# Fitting a helical minibinder to a Treponema Hpt domain

The site on this Hpt domain-containing protein from Treponema sp. posed a problem of mixed chemistry: phenylalanines and a methionine sat among charged and polar side chains. A binder had to cover the greasy surface without burying polar groups that lacked partners.

Target sequence: MTISDAIQKLMPKPEETLERFSGNQEFLEMFVRKFPEDETIPAVREACQGDDWQKILAAVHTLKGTSGNFGFEALFNACSTVVTAIRAQDYDGARANIPNVLSELDTVCNILAQVE

Starting 73-residue binder: SSKEKVKEIVQKAIRLFEEYRNNGVSPEELMKELRELKEENKDNEEVSEFLSFFFRLIMAYLDDEEDDDDDDD

Backbone model:
């Protein structure tokens, strides 16, 4: 699929994301292509296998910020739920919602892997 | 931590990269300016995270272009 097709699948409001990138469609597309290579992704996967909540918070909070900047709303919301739970010391709630983070992360990465 | 401040700083970072792409600044100057923006906004968590992410993306972009040029042999 094209990068434009992937953007339409991943960004419910692509115009808002484009505006954040100063209207530069070329740069938005360049940087979206690099998202799956971000070192935060393996850091999230590794941290979430354990129970070090500060390590999980740091990794998921970074992923939340990145997904918010790209407008990956489903991934952003999943990350936000886990961050909020950890900050409230609701570790059972955080653990229950980690599969949603990993599932939404996989969805973004799988779609971008299909981009030519 | 206002959304408008985040948007303003992100736009500055994008314009710096545009200047680099248009040969208005060197890669070294681009990276210096981005580090300065990050330091100036270290108290804004959202801005700092974006600038760190943007920095990583630019480094990956620069590495890819150098590798392509080096493979001309």
């Amino acid at each position: 699929m094209t990068i434009s097709d992937a953007i339409q699948k991943l960004m419910p409001k692509p115009e808002e994301t484009l505006e954040r990138f100063s209207g530069n469609q070329e740069f938005l597309e360049m940087f979206v292509r690099k998202f799956p290579e971000d070192e935060t992704i393996p850091a999230v996967r590794e941290a979430c296998q354990g129970d070090d909540w500060q390590k999980i918070l740091a990794a998921v909070h970074t992923l939340k910020g990145t997904s918010g900047n790209f407008g990956f709303e489903a991934l952003f919301n999943a990350c936000s739920t886990v961050v909020t739970a950890i900050r409230a010391q609701d570790y059972d709630g955080a653990r229950a919602n980690i599969p949603n983070v990993l599932s939404e992360l996989d969805t973004v990465c799988n779609i971008l892997a299909q981009v030519e | 931590s206002s959304k408008e401040k985040v948007k303003e700083i992100v736009q500055k970072a994008i314009r710096l990269f545009e200047e680099y792409r248009n040969n208005g600044v060197s890669p070294e100057e681009l990276m210096k300016e981005l580090r300065e923006l990050k330091e100036e906004n270290k108290d804004n968590e959202e801005v700092s995270e974006f600038l760190s992410f943007f920095f990583r993306l630019i480094m990956a972009y620069l590495d890819d272009e150098e590798d392509d040029d080096d493979d001309d042999d």

Every structure and outcome here was computed rather than measured. At the start, binder helices 1 and 3 lay against target F21, F27, M30, F31 and F70, with salt bridges to target E19, E26, K34 and D38. Each step was compared with the parent, meaning the best design up to that point.

## Step 1: I14Y

The thing to know about I14Y is that it weakened the predicted interaction. In helix 1, isoleucine had rested against target F21, S22 and F27. The variant could not be placed reliably, so the cause stayed unclear, and the parent was kept.

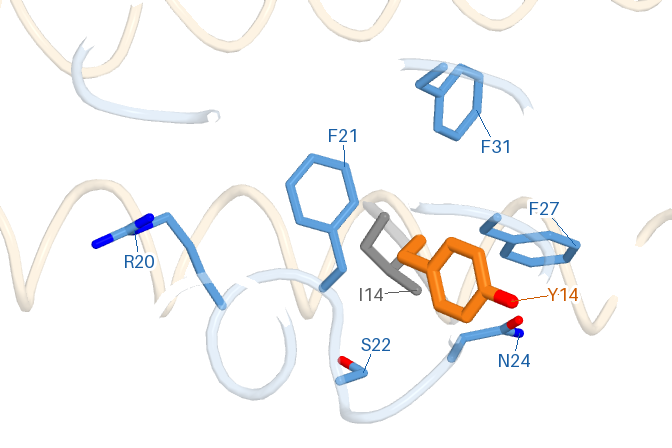
I14Y laid onto the parent's pose, with the old side chain gray, the new one orange and target residues, including F21, S22 and F27, blue. In every panel, a dashed line is a polar contact in that particular model; the text follows the consensus of the predictions, so the two can differ.

## Step 2: K7R and Q11E

With K7R and Q11E together, the binder performed like the parent in the model. Lysine's salt bridge to target E19 disappeared, while binder position 11 only grazed target S22 before and after. That bridge seemed dispensable, and neither substitution was kept.

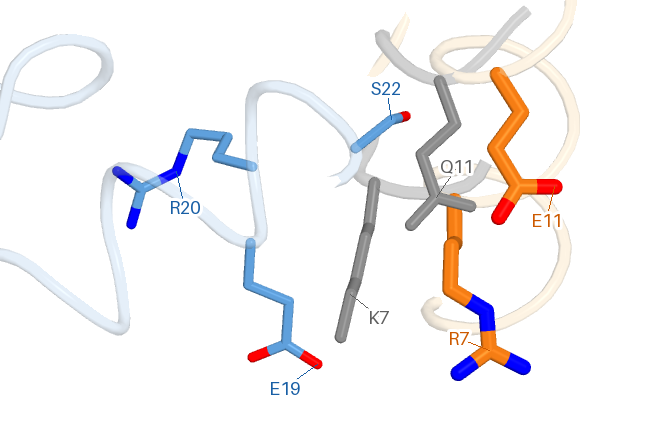
K7R and Q11E with target E19, R20 and S22.

## Step 3: K7R

The predicted affinity of K7R alone came out even with the parent's. Arginine preserved the positive charge but merely brushed target E19, again suggesting that the salt bridge contributed little. Lysine stayed.

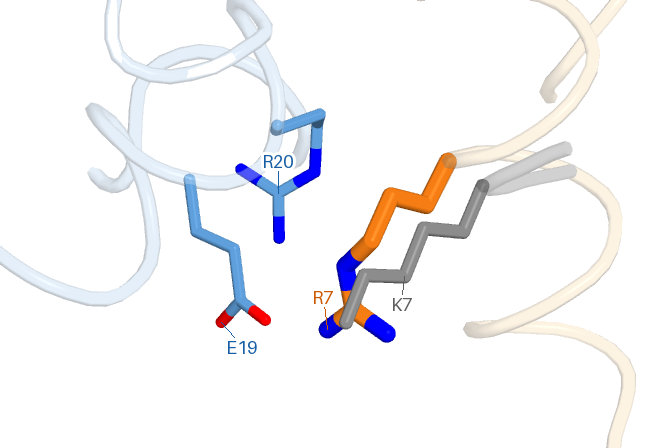
K7R with target E19 and R20.

## Step 4: E49D

E49D left the modelled interaction essentially alone. Shortening this acid in helix 3 traded a marginal contact with target H61 for an equally faint one with target N69, so there was probably little to lose. It was not carried forward.

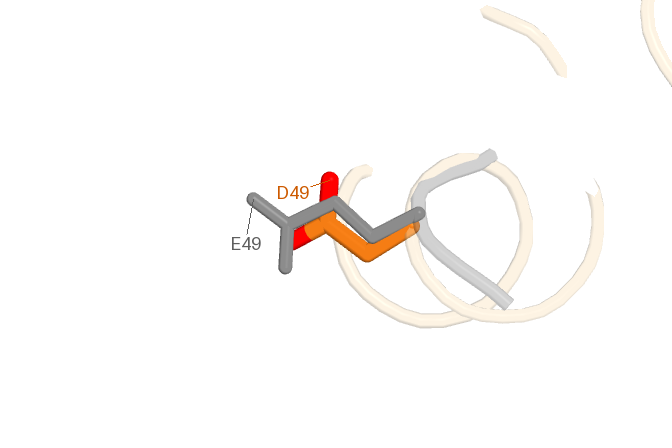
E49D, with the old binder laid onto the new pose and no target residue close enough to draw.

## Step 5: K7Y

The K7Y binder was predicted to underperform the parent and was dropped. Tyrosine removed the charge facing target E19, and the model found no dependable placement for the variant. Since step 2 had lost the same salt bridge harmlessly, that loss alone did not explain the result.

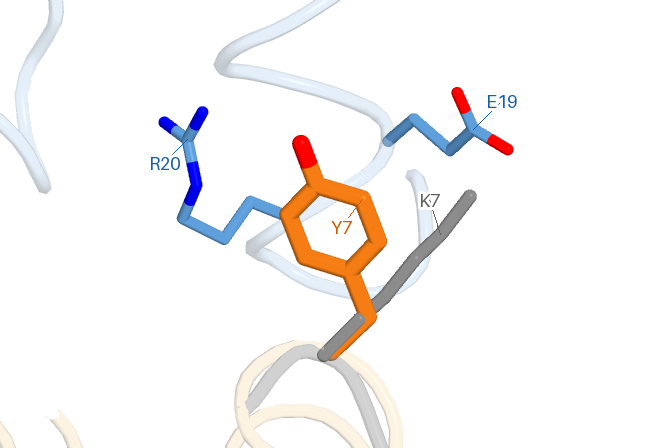
K7Y laid onto the parent's pose, with target E19 and R20.

## Step 6: F54E

The computed affinity of F54E came out behind the parent's. Phenylalanine in helix 3 had leaned on target F31, whereas the variant had no trustworthy pose. A carboxylate pressed against that ring would give up water without gaining a partner, a plausible source of the penalty. Phenylalanine stayed.

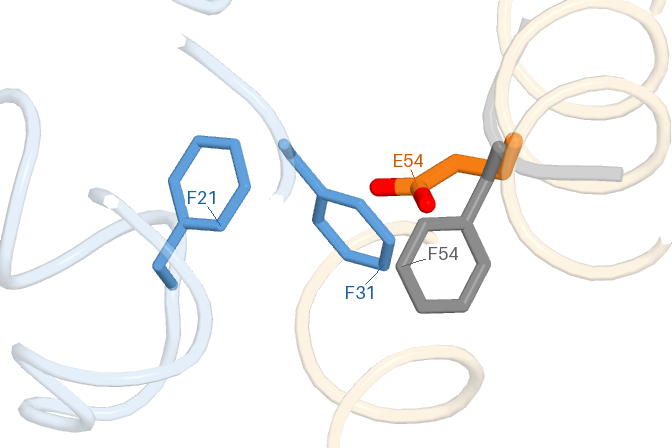
F54E with target F21 and F31.

## Step 7: R56K

R56K made no real difference to the predicted interaction. Lysine preserved arginine's salt bridge to target D38 and added a hydrogen bond to target T40. Either long, positive side chain apparently served here, and the parent was unchanged.

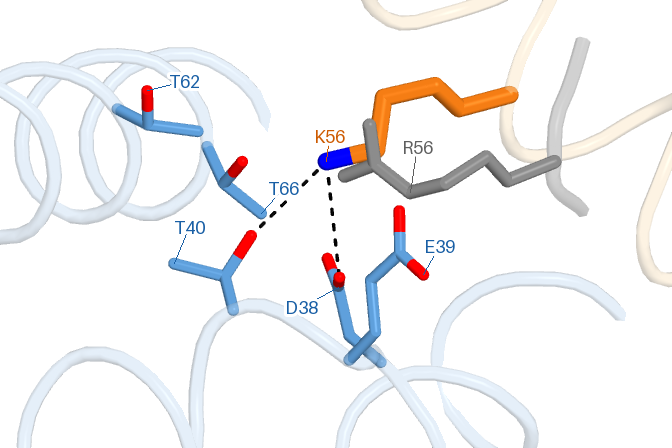
R56K with target D38, T40, T62 and T66.

## Step 8: L57Y

With L57Y, the binder outperformed the parent by a large predicted margin and replaced it. Leucine in helix 3 had touched target F31 and F70. Tyrosine kept both, extended to target K34, F35 and T66, and lay against target D38 while hydrogen-bonding to it. The likely reason for the gain was that its ring covered hydrophobic surface while its hydroxyl suited the polar edge.

Elsewhere, binder V10, I14 and F53 picked up target F21, N24 and F31, respectively, while binder F17 lost target F31.

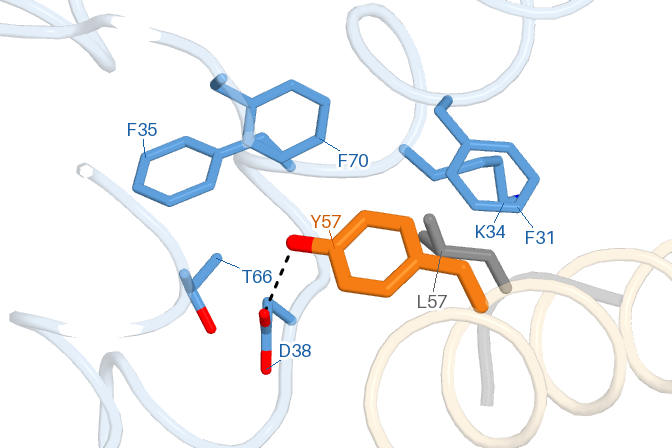
L57Y with target F31, K34, F35, D38, T66 and F70.

## Step 9: F54L and L62V

The expected affinity of the F54L and L62V variant came out level with the parent's. Leucine at binder position 54 held target F31 but lost F27, and position 62 had no persistent contact either way. Binder E18 also lost its hydrogen bond to target N24 and approached the like-charged target E26. Read alongside F54E, this suggested that position 54 needed hydrophobicity more than a ring. Neither substitution was kept.

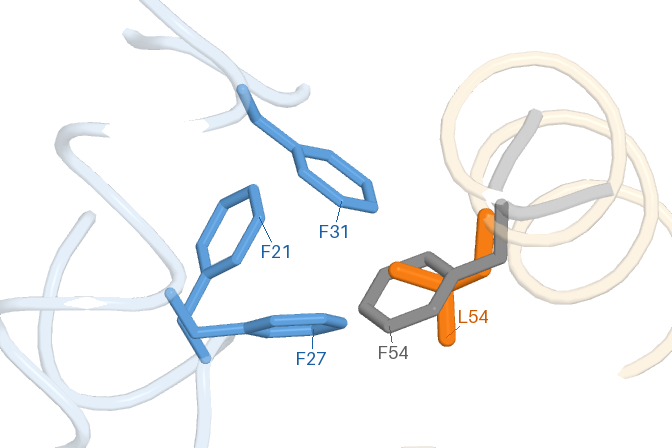
F54L with target F21, F27 and F31.

## Step 10: R56L

R56L weakened the modelled interaction and was discarded. In this parent, arginine formed a salt bridge with target D38 and a hydrogen bond with target T66. Leucine could supply neither and made no lasting contact, which probably accounted for the decline.

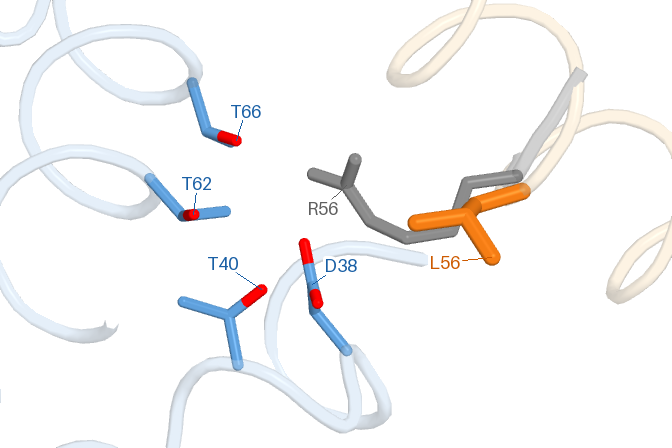
R56L with target D38, T40, T62 and T66.

## Step 11: R56H

The R56H binder fell short of the parent in the prediction. Histidine hydrogen-bonded to target D38, but the salt bridge and the bond to target T66 were gone, as was binder I14's contact with target N24. Shorter and usually neutral, histidine seemed a poor stand-in for a full positive charge. Arginine stayed.

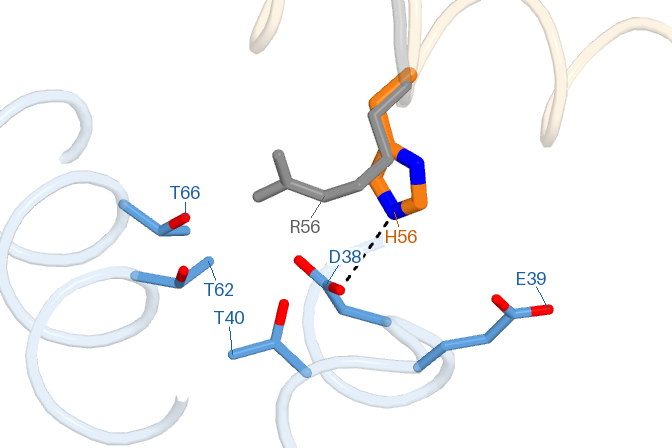
R56H with target D38, T40, T62 and T66.

## Step 12: I14F and F50R

The predicted affinity with I14F and F50R came out ahead, making this the new parent. Phenylalanine at binder position 14 kept isoleucine's contacts with target F21, N24 and F27 and added S22 and F31. At position 50, arginine replaced phenylalanine's packing against target N69 with a hydrogen bond and lay alongside target R20.

Binder F17 regained target F31 and binder R21 reached target M30. Meanwhile, binder V10 lost target F21, binder F53 lost target F31, and binder E18 lost its bond to target N24.

Fuller aromatic packing and a polar partner for the asparagine were both plausible benefits, but neither substitution was tested alone. The contrast with I14Y might have reflected an unwelcome hydroxyl, though the rest of the binder differed too.

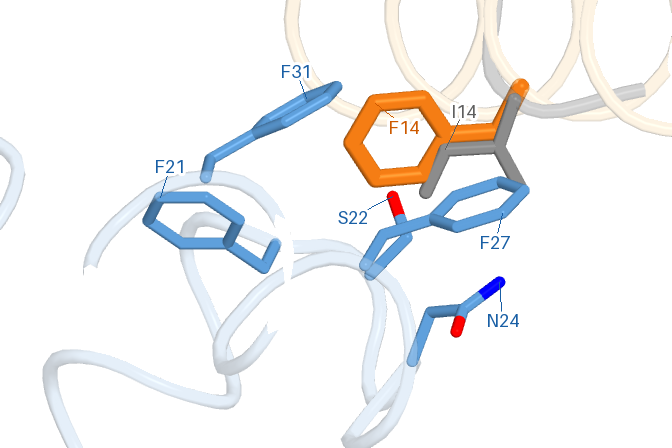
I14F with target F21, S22, N24, F27 and F31.

## Step 13: F14W and Y57R

F14W with Y57R greatly weakened the predicted interaction, and the pair was dropped. Tryptophan lost target N24 but hydrogen-bonded to the backbone of target R20. Arginine at binder position 57 still touched target F31 and F70 and formed a salt bridge with D38, yet gave up tyrosine's packing against target K34, F35, D38 and T66.

Binder F54 also lost target F21 and F31, binder R21 lost target M30, and binder R50 sat close to the positive charge of target R20, although binder Y61 gained target F31. The new polar bonds apparently could not offset the disturbed packing, but the blame could not be assigned to one substitution.

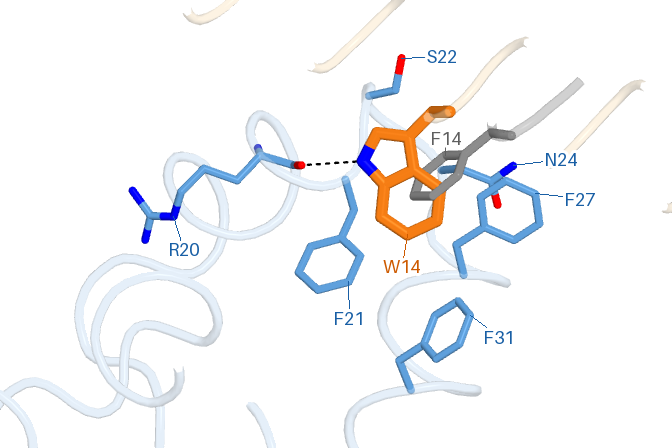
F14W with target R20, F21, S22, N24, F27 and F31.

## Step 14: K3R

With K3R, the binder matched the parent in the model. Neither side chain engaged the target consistently from this spot at the start of helix 1, which fitted the lack of effect. Lysine stayed.

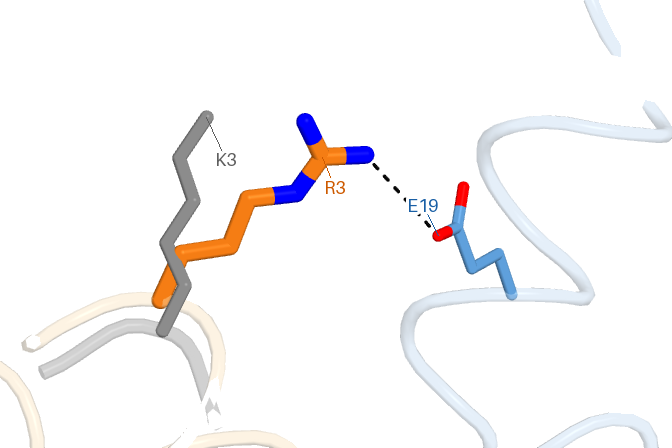
K3R with target E19.

## Step 15: A60I

The computed affinity of A60I came out ahead of the parent's, and the substitution was kept. Alanine in helix 3 had hardly reached target K34, whereas isoleucine nestled against both K34 and D38. Charged residues also offer carbon surface, and the larger side chain probably filled a gap beside it.

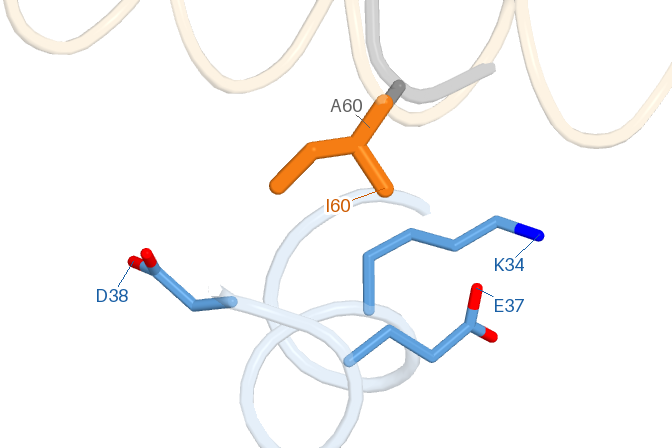
A60I with target K34, E37 and D38.

## Step 16: K7R

K7R, tried on this parent, left the predicted interaction about the same. Lysine had only skimmed target S22, and arginine formed a salt bridge with target E19. Gaining that bridge seemed to matter as little as losing it had, so lysine stayed.

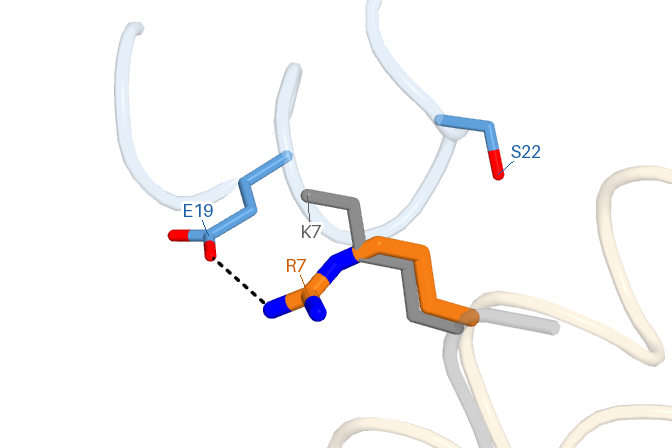
K7R with target E19 and S22.

## The final design: I14F, F50R, L57Y and A60I

The best design was the one from step 15. It was predicted to bind far better than the start, with a confidently modelled interface.

Final sequence: SSKEKVKEIVQKAFRLFEEYRNNGVSPEELMKELRELKEENKDNEEVSERLSFFFRYIMIYLDDEEDDDDDDD

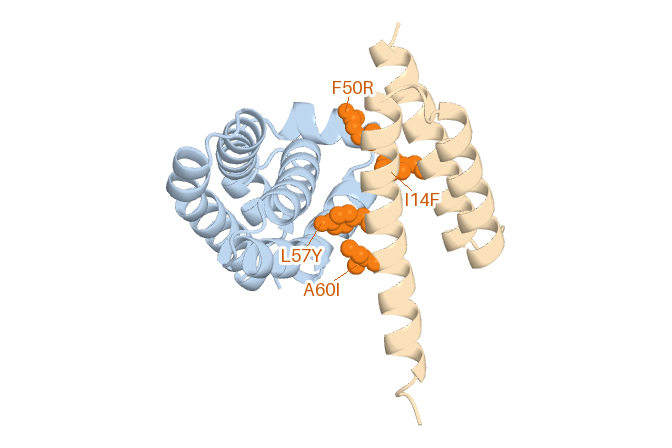
The final complex, with the target pale blue, the binder pale orange and the side chains that differ from the start shown as orange spheres.

## What this target wanted from a binder

The predictions favored a hydrophobic center. Binder F14, F17, F53, F54 and Y61 together covered target F21, F27, M30, F31 and F70, and position 54 also appeared to accept leucine. The clearest single gain came from tyrosine at binder position 57, which joined aromatic packing to a hydrogen bond with target D38. Isoleucine at position 60 usefully extended the packing to the rim.

Around that center, the models favored arginine or lysine at binder position 56, facing target D38. Binder R50 hydrogen-bonded to target N69, although its benefit was seen only together with F14. Binder R21 and D64 formed salt bridges with target E26 and K34, but were never varied.

The predictions argued against an acid at binder position 54, leucine or histidine at 56, tyrosine at 7 or 14, and the combination of W14 with R57. Conservative swaps at positions 3, 7 and 49 offered no expected gain.